# Side-chain preferences of a minibinder against a dinitrogenase cofactor biosynthesis protein

A loop tyrosine was the most distinctive residue of the site studied on the dinitrogenase iron-molybdenum cofactor biosynthesis domain-containing protein. The site also included a phenylalanine, a lysine, an arginine, and the threonine and cysteine that end the sequence.

Target sequence: MTIESYSFGKVVIDGERYTNDVIIFPDHVKNDWWRKEGHSLHPKDIAEVLDLRPDVLIVGTGAYGRMKVLPRTEDQIESNGIELIVQETEEACETYNEIAESKEATAALHLTC

Starting design, a helical minibinder of 87 residues: SRRLLAGLSPDEAIEYFRRFAKEGTKEAPGDDAALDAFEFMYRELQRAVDNPGITAADAVRRMDERFAGSPRRLAMYERFLAWLAQQ

Structures and outcomes were computed rather than measured, with each effect judged by comparing predicted interfaces. Every mutant was made from the best design so far and compared with it.

At the start, binder helix 2 lay against target F8 and K10, and the loop after it met target Y64. Helix 3 ran from target R66 past C113, T112 and F8 to T19.

## Helix 3 and the target's aromatic residues

The Y42I mutant, in helix 3, was far less likely to bind than the starting design, by the model. Binder Y42 had rested against target F8, G9 and T112 and formed a hydrogen bond with the G9 backbone. Isoleucine has neither the ring's reach nor its hydroxyl, which may have mattered in this design. The mutant could not be placed reliably on the target, so its contacts were unknown, and Y42 stayed.

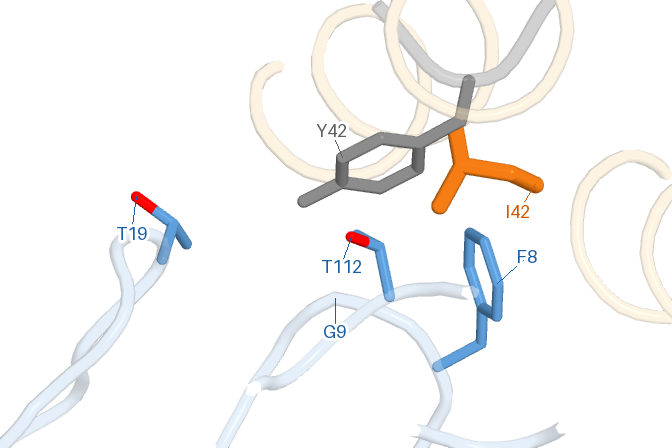
Binder edit Y42I near target F8, G9, T19 and T112, with the old side chain in gray, the new one in orange and target residues in blue. The close-ups each come from a single predicted structure, whose polar contacts are dashed; only those that persist from model to model count as bonds in the text.

F38L, one turn earlier in helix 3, made predicted binding far more likely and was carried forward. Binder F38 had touched target F8 and Y64, whereas L38 touched only Y64. The lost contact did not explain the gain, although a smaller, more flexible hydrophobic side chain may have fitted more easily beside the target's rings.

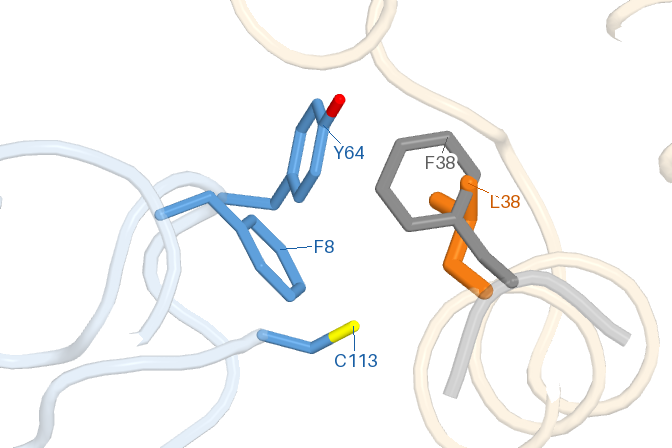
Binder edit F38L with target F8, Y64 and C113.

Combining A28E in the loop with the reversion L38F gave a mutant that the model found far less likely to bind. Binder A28 had leaned on target Y64, but E28 had no stable partner. The restored F38 met target C113 instead of Y64, and binder E39 also reached C113. Undoing F38L probably accounted for much of the loss, while the effect of the added charge was not isolated. Neither edit was kept.

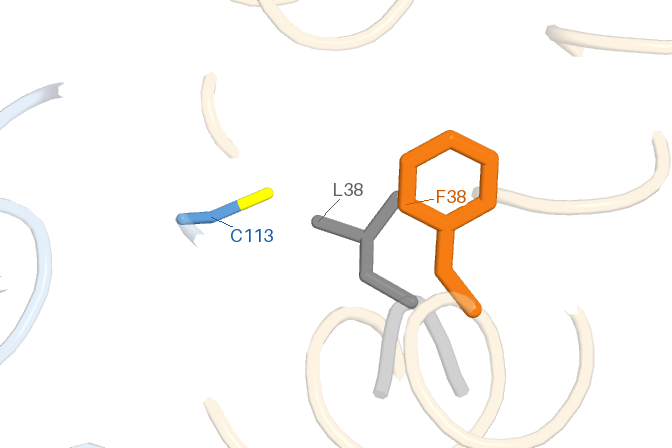
Binder edit L38F beside target C113, with the old binder laid onto the new pose.

With Y42N, modelled binding became less likely, and tyrosine was retained. Binder N42 still touched target F8 but lost T112 and G9, including the backbone hydrogen bond. Asparagine can form hydrogen bonds but was presumably too short to make this one. Elsewhere, binder E39 gained contact with target C113, and a salt bridge that binder D36 had made to target R66 in the best design so far disappeared.

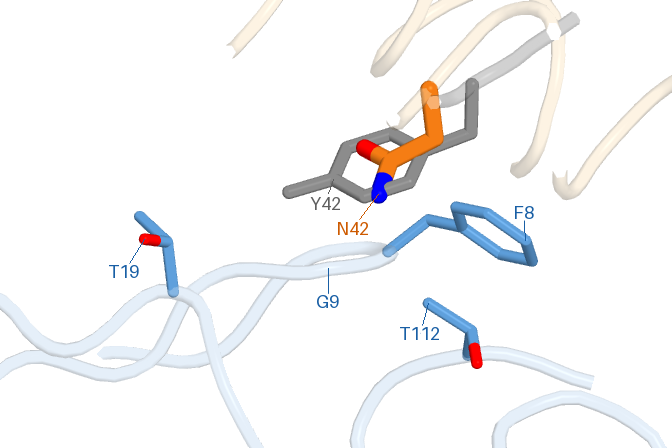
Binder edit Y42N with target F8, G9, T19 and T112.

## Acidic residues facing target K10, R66 and T112

E15Q in helix 2 and E39H in helix 3 together left the design far less likely to bind, by the model, and were dropped. Neutral Q15 lost the salt bridge that binder E15 had formed with target K10. Binder H39 stayed against target T112 without the glutamate's hydrogen bond, and the bridge from binder D36 to target R66 also went. The loss of these polar links was a plausible cause, but it could not be assigned to either edit.

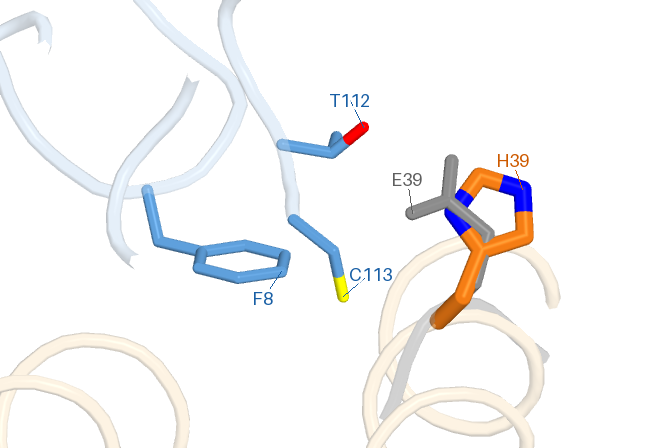
Binder edit E39H with target F8, T112 and C113.

D36E, in helix 3, lowered the predicted likelihood of binding. Binder D36 had paired with target R66, whereas E36 made no lasting contact. The charge was unchanged, so the extra methylene probably placed the carboxylate poorly or left it too mobile. Aspartate was kept.

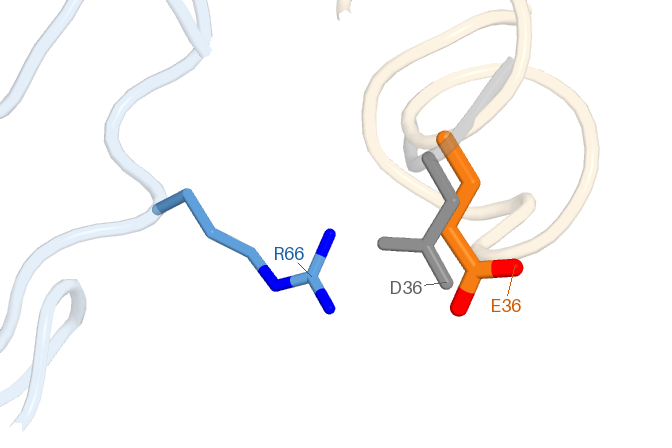
Binder edit D36E with target R66.

## Around target F8 and at the periphery

The F17W mutant, in helix 2, was far less likely to bind in the model and was set aside. Like binder F17, W17 lay against target F8, but the binder shifted. Binder R18 moved from target K10 onto F8, and binder A21 lost F8. Binder K22 reached target Y64, and the backbone of binder T25 formed a hydrogen bond with target R66. The rearrangement suggested that the indole was too bulky for the original fit.

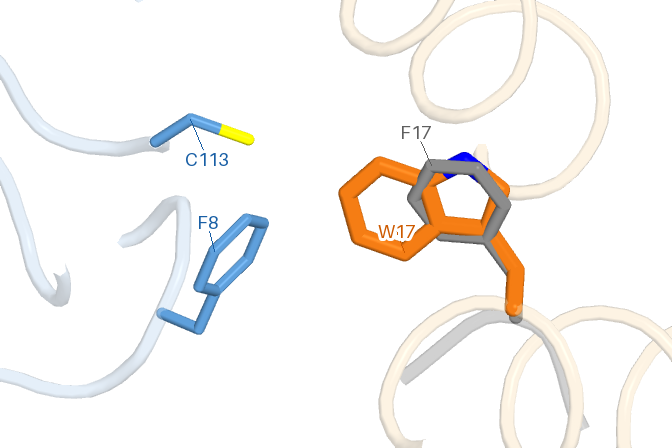
Binder edit F17W with target F8 and C113, the old binder superimposed on the new pose.

Q46M, further along helix 3, left the predicted chance of binding essentially unchanged and was not adopted. Glutamine and methionine each touched target T19. They are similar in length, and this contact apparently did not depend on polarity.

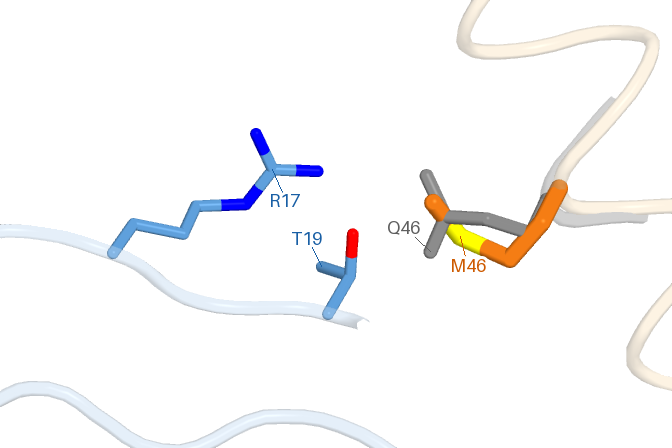
Binder edit Q46M with target R17 and T19.

After G7S in helix 1, the model found binding about as likely as before. Neither glycine nor serine made steady contact with the target, as expected for a position away from the interface. Binder G7 remained.

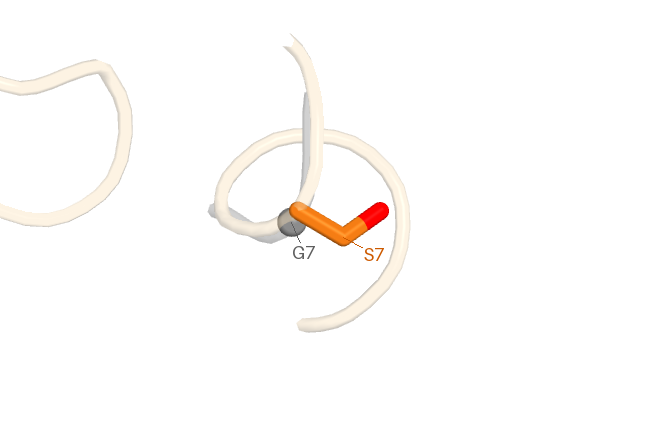
Binder edit G7S, with no target residue near enough to be drawn.

F17V made the design less likely to bind, by the model. Binder V17 no longer reached target F8, and the loss came despite new contacts from binder L38 to F8 and from the backbone of binder D32 to target R66. Together with F17W, this suggested a size preference, with valine too short and tryptophan too large. Phenylalanine stayed.

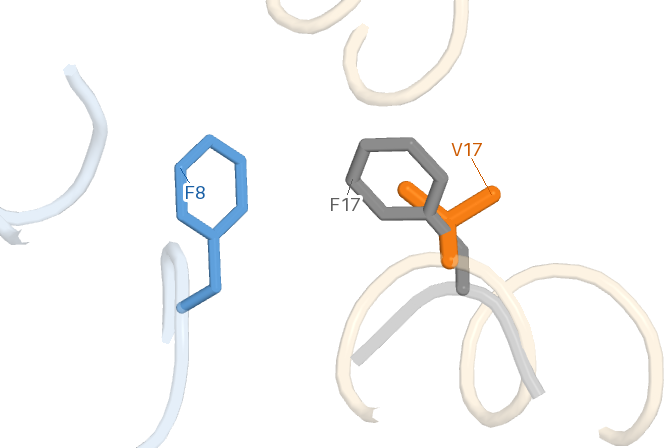
Binder edit F17V with target F8.

## The binder loop and helix 3

A mutant carrying T25A in the loop and L35Y in helix 3 was more likely to bind, by the model, and both edits were carried forward. Binder T25 had rested on target Y64, which A25 only grazed. Binder Y35 kept the leucine's partners, target Y64, R66 and C113, while the salt bridge from binder D36 to R66 was lost. An aromatic face can sit well against tyrosine and arginine side chains, which may have helped, but neither edit was tested alone.

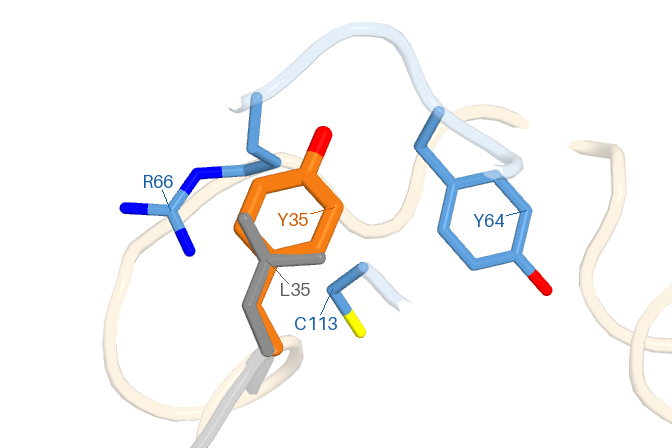
Binder edit L35Y with target Y64, R66 and C113.

Y42I, repeated on this background, made little difference to the predicted likelihood of binding and was not kept. Binder I42 touched target F8 but gave up G9, T112 and the backbone hydrogen bond. The same edit had been very costly in the starting design, so F38L, T25A and L35Y had apparently, between them, made the interface less dependent on Y42.

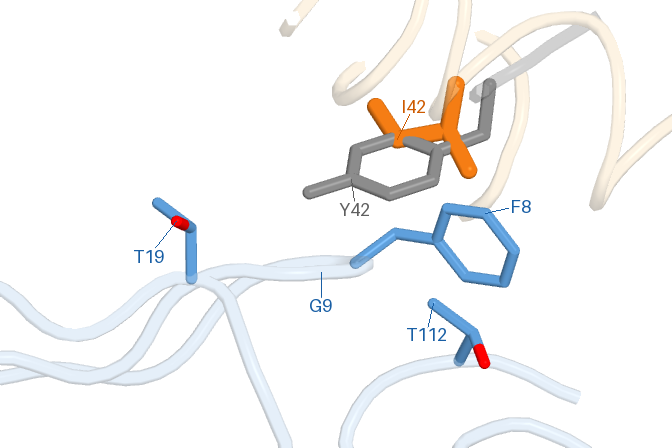
Binder edit Y42I with target F8, G9, T19 and T112.

The loop edit E27P raised the modelled likelihood of binding and joined the best design so far. Binder E27 had no regular partner, whereas P27 lay against target Y64. Proline's ring often sits favorably on aromatic rings, and its restricted backbone may also have steadied the loop.

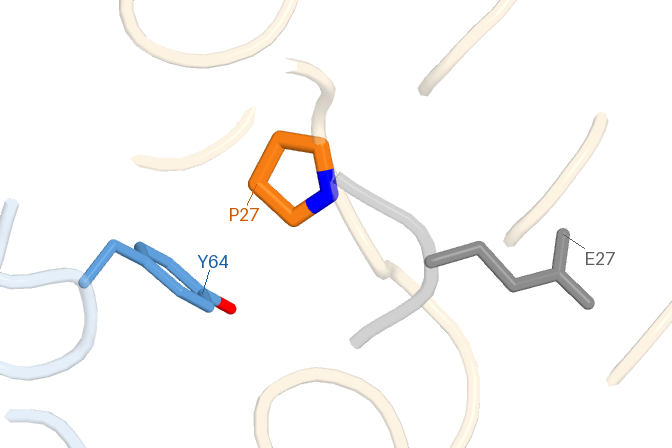
Binder edit E27P beside target Y64, with the old binder laid onto the new pose.

The P27M mutant was less likely to bind, according to the model, so proline stayed. Binder M27 still touched target Y64, and the contacts alone did not explain the decline. A flexible chain may have been a poor substitute for proline's compact, rigid ring.

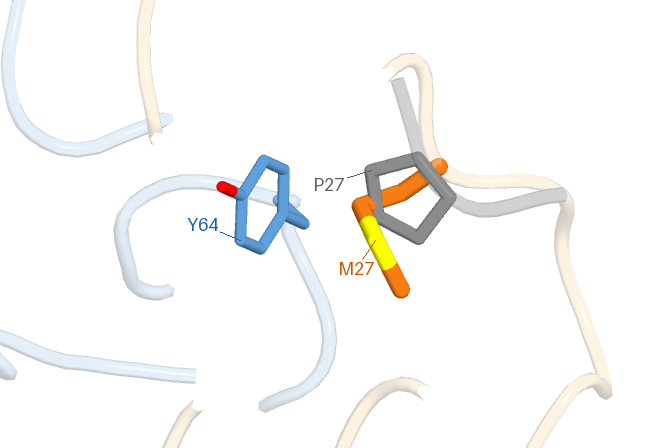
Binder edit P27M with target Y64.

## Partners of target K10, Y64 and R66

Pairing R18Y in helix 2 with Y35I in helix 3 made predicted binding far less likely, and neither edit was retained. Binder R18 had lain along target S7, F8 and K10 and donated a hydrogen bond to the F8 backbone, despite the nearby positive charge of K10. Y18 touched only K10. Binder I35 still met target Y64, R66 and C113.

Elsewhere, binder A21 lost target F8 and its backbone hydrogen bond to Y64, and binder L38 lost target C113. New salt bridges joined binder E15 to target R17 and binder D36 to target R66, and binder K22 formed a hydrogen bond with the backbone of target Y6. These links apparently did not offset the looser fit around F8, although the share of each edit was unresolved.

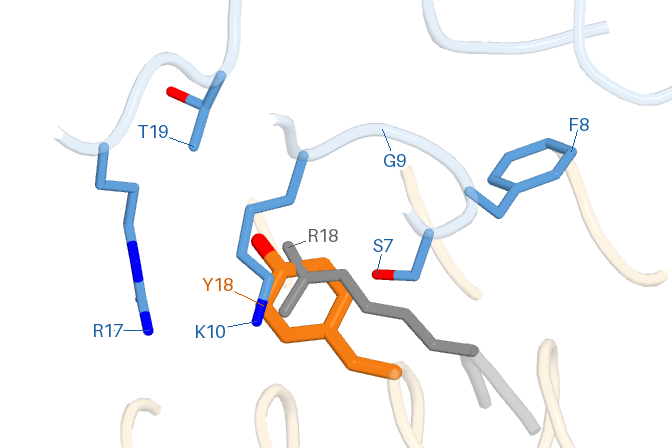
Binder edit R18Y with target S7, F8, G9, K10, R17 and T19.

E15D, in helix 2, gave a mutant about as likely to bind as the best design so far, by the model, and was not adopted. The shorter D15 lost the salt bridge to target K10, suggesting that this bridge contributed little. That pointed toward E39H in the earlier E15Q and E39H mutant, but only tentatively, because aspartate kept the charge and the background had changed.

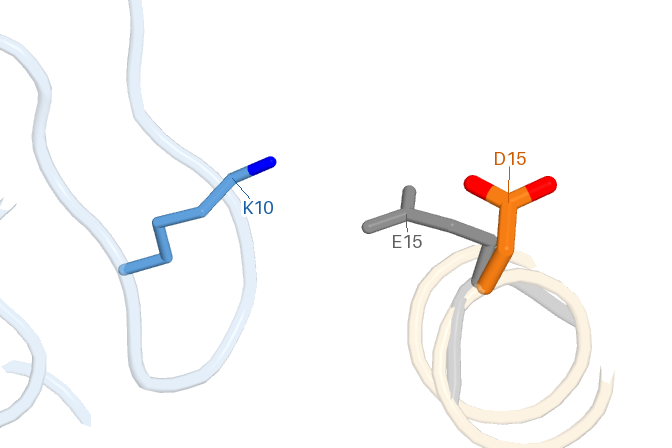
Binder edit E15D with target K10.

With P27I in the loop, the model rated binding far less likely, and P27 was kept. Binder I27 remained against target Y64, so the contacts again offered no explanation. Like methionine, isoleucine lacks proline's backbone constraint, and its branching close to the backbone may have suited the loop even less.

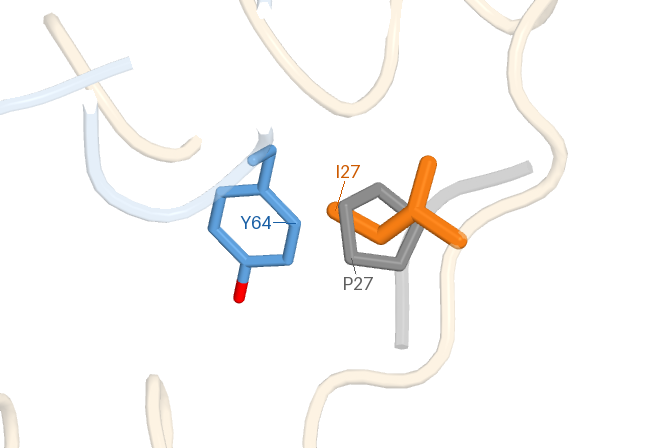
Binder edit P27I with target Y64.

D32P, early in helix 3, had no clear effect on how likely the design was to bind in the model and was not carried forward. The salt bridge from binder D32 to target R66 vanished, and P32 found no stable partner. The backbone of binder P29 gained a hydrogen bond to R66, which may have compensated, and proline is often tolerated at the start of a helix.

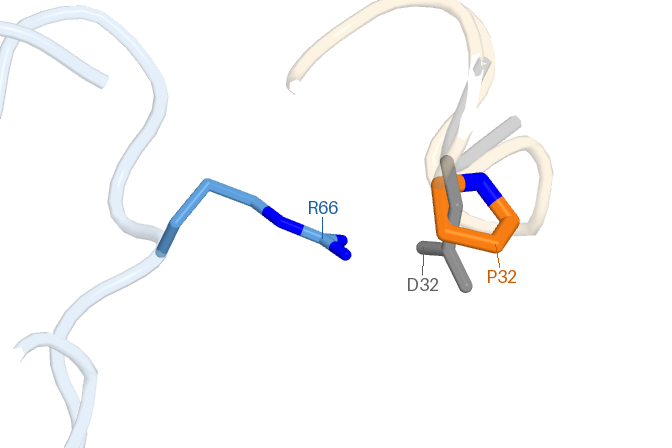
Binder edit D32P with target R66.

## The whole interface

The best design overall carried T25A, E27P, L35Y and F38L. By the model, it was far more likely to bind than the starting design, and its interface was predicted with confidence.

Final design: SRRLLAGLSPDEAIEYFRRFAKEGAKPAPGDDAAYDALEFMYRELQRAVDNPGITAADAVRRMDERFAGSPRRLAMYERFLAWLAQQ

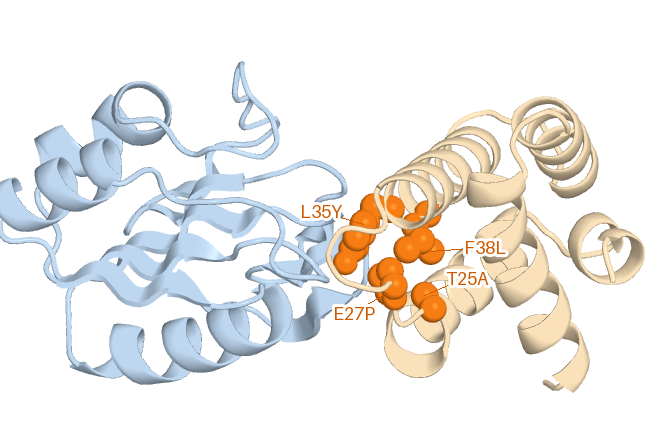
The final complex, with the target in pale blue, the binder in pale orange and side chains that differ from the start as orange spheres.

The predictions favored a binder that fitted closely around target Y64 and F8. At Y64, they preferred a rigid proline at binder position 27 and leucine over phenylalanine at 38. Tyrosine at 35, spanning target Y64, R66 and C113, was favored together with alanine at 25. At F8, they preferred phenylalanine at binder position 17, accompanied by the small A21 and by R18 with its hydrogen bond to the target backbone. Tyrosine was the safest residue at 42, although isoleucine matched it in an improved background.

Among the polar contacts, binder E39 formed hydrogen bonds with target T112 and the C113 backbone, and binder K22 paired with target E90, but neither was tested alone. The salt bridges from binder E15 and D32 could each be lost at little predicted cost, and position 46 accepted methionine.

The predictions disfavored tryptophan or valine at binder position 17, methionine or isoleucine in place of P27, glutamate at 36 and asparagine at 42, as well as the pairs E15Q with E39H and R18Y with Y35I. Beside the target's aromatic rings, they favored side chains of matching size and shape over those that were merely large or hydrophobic.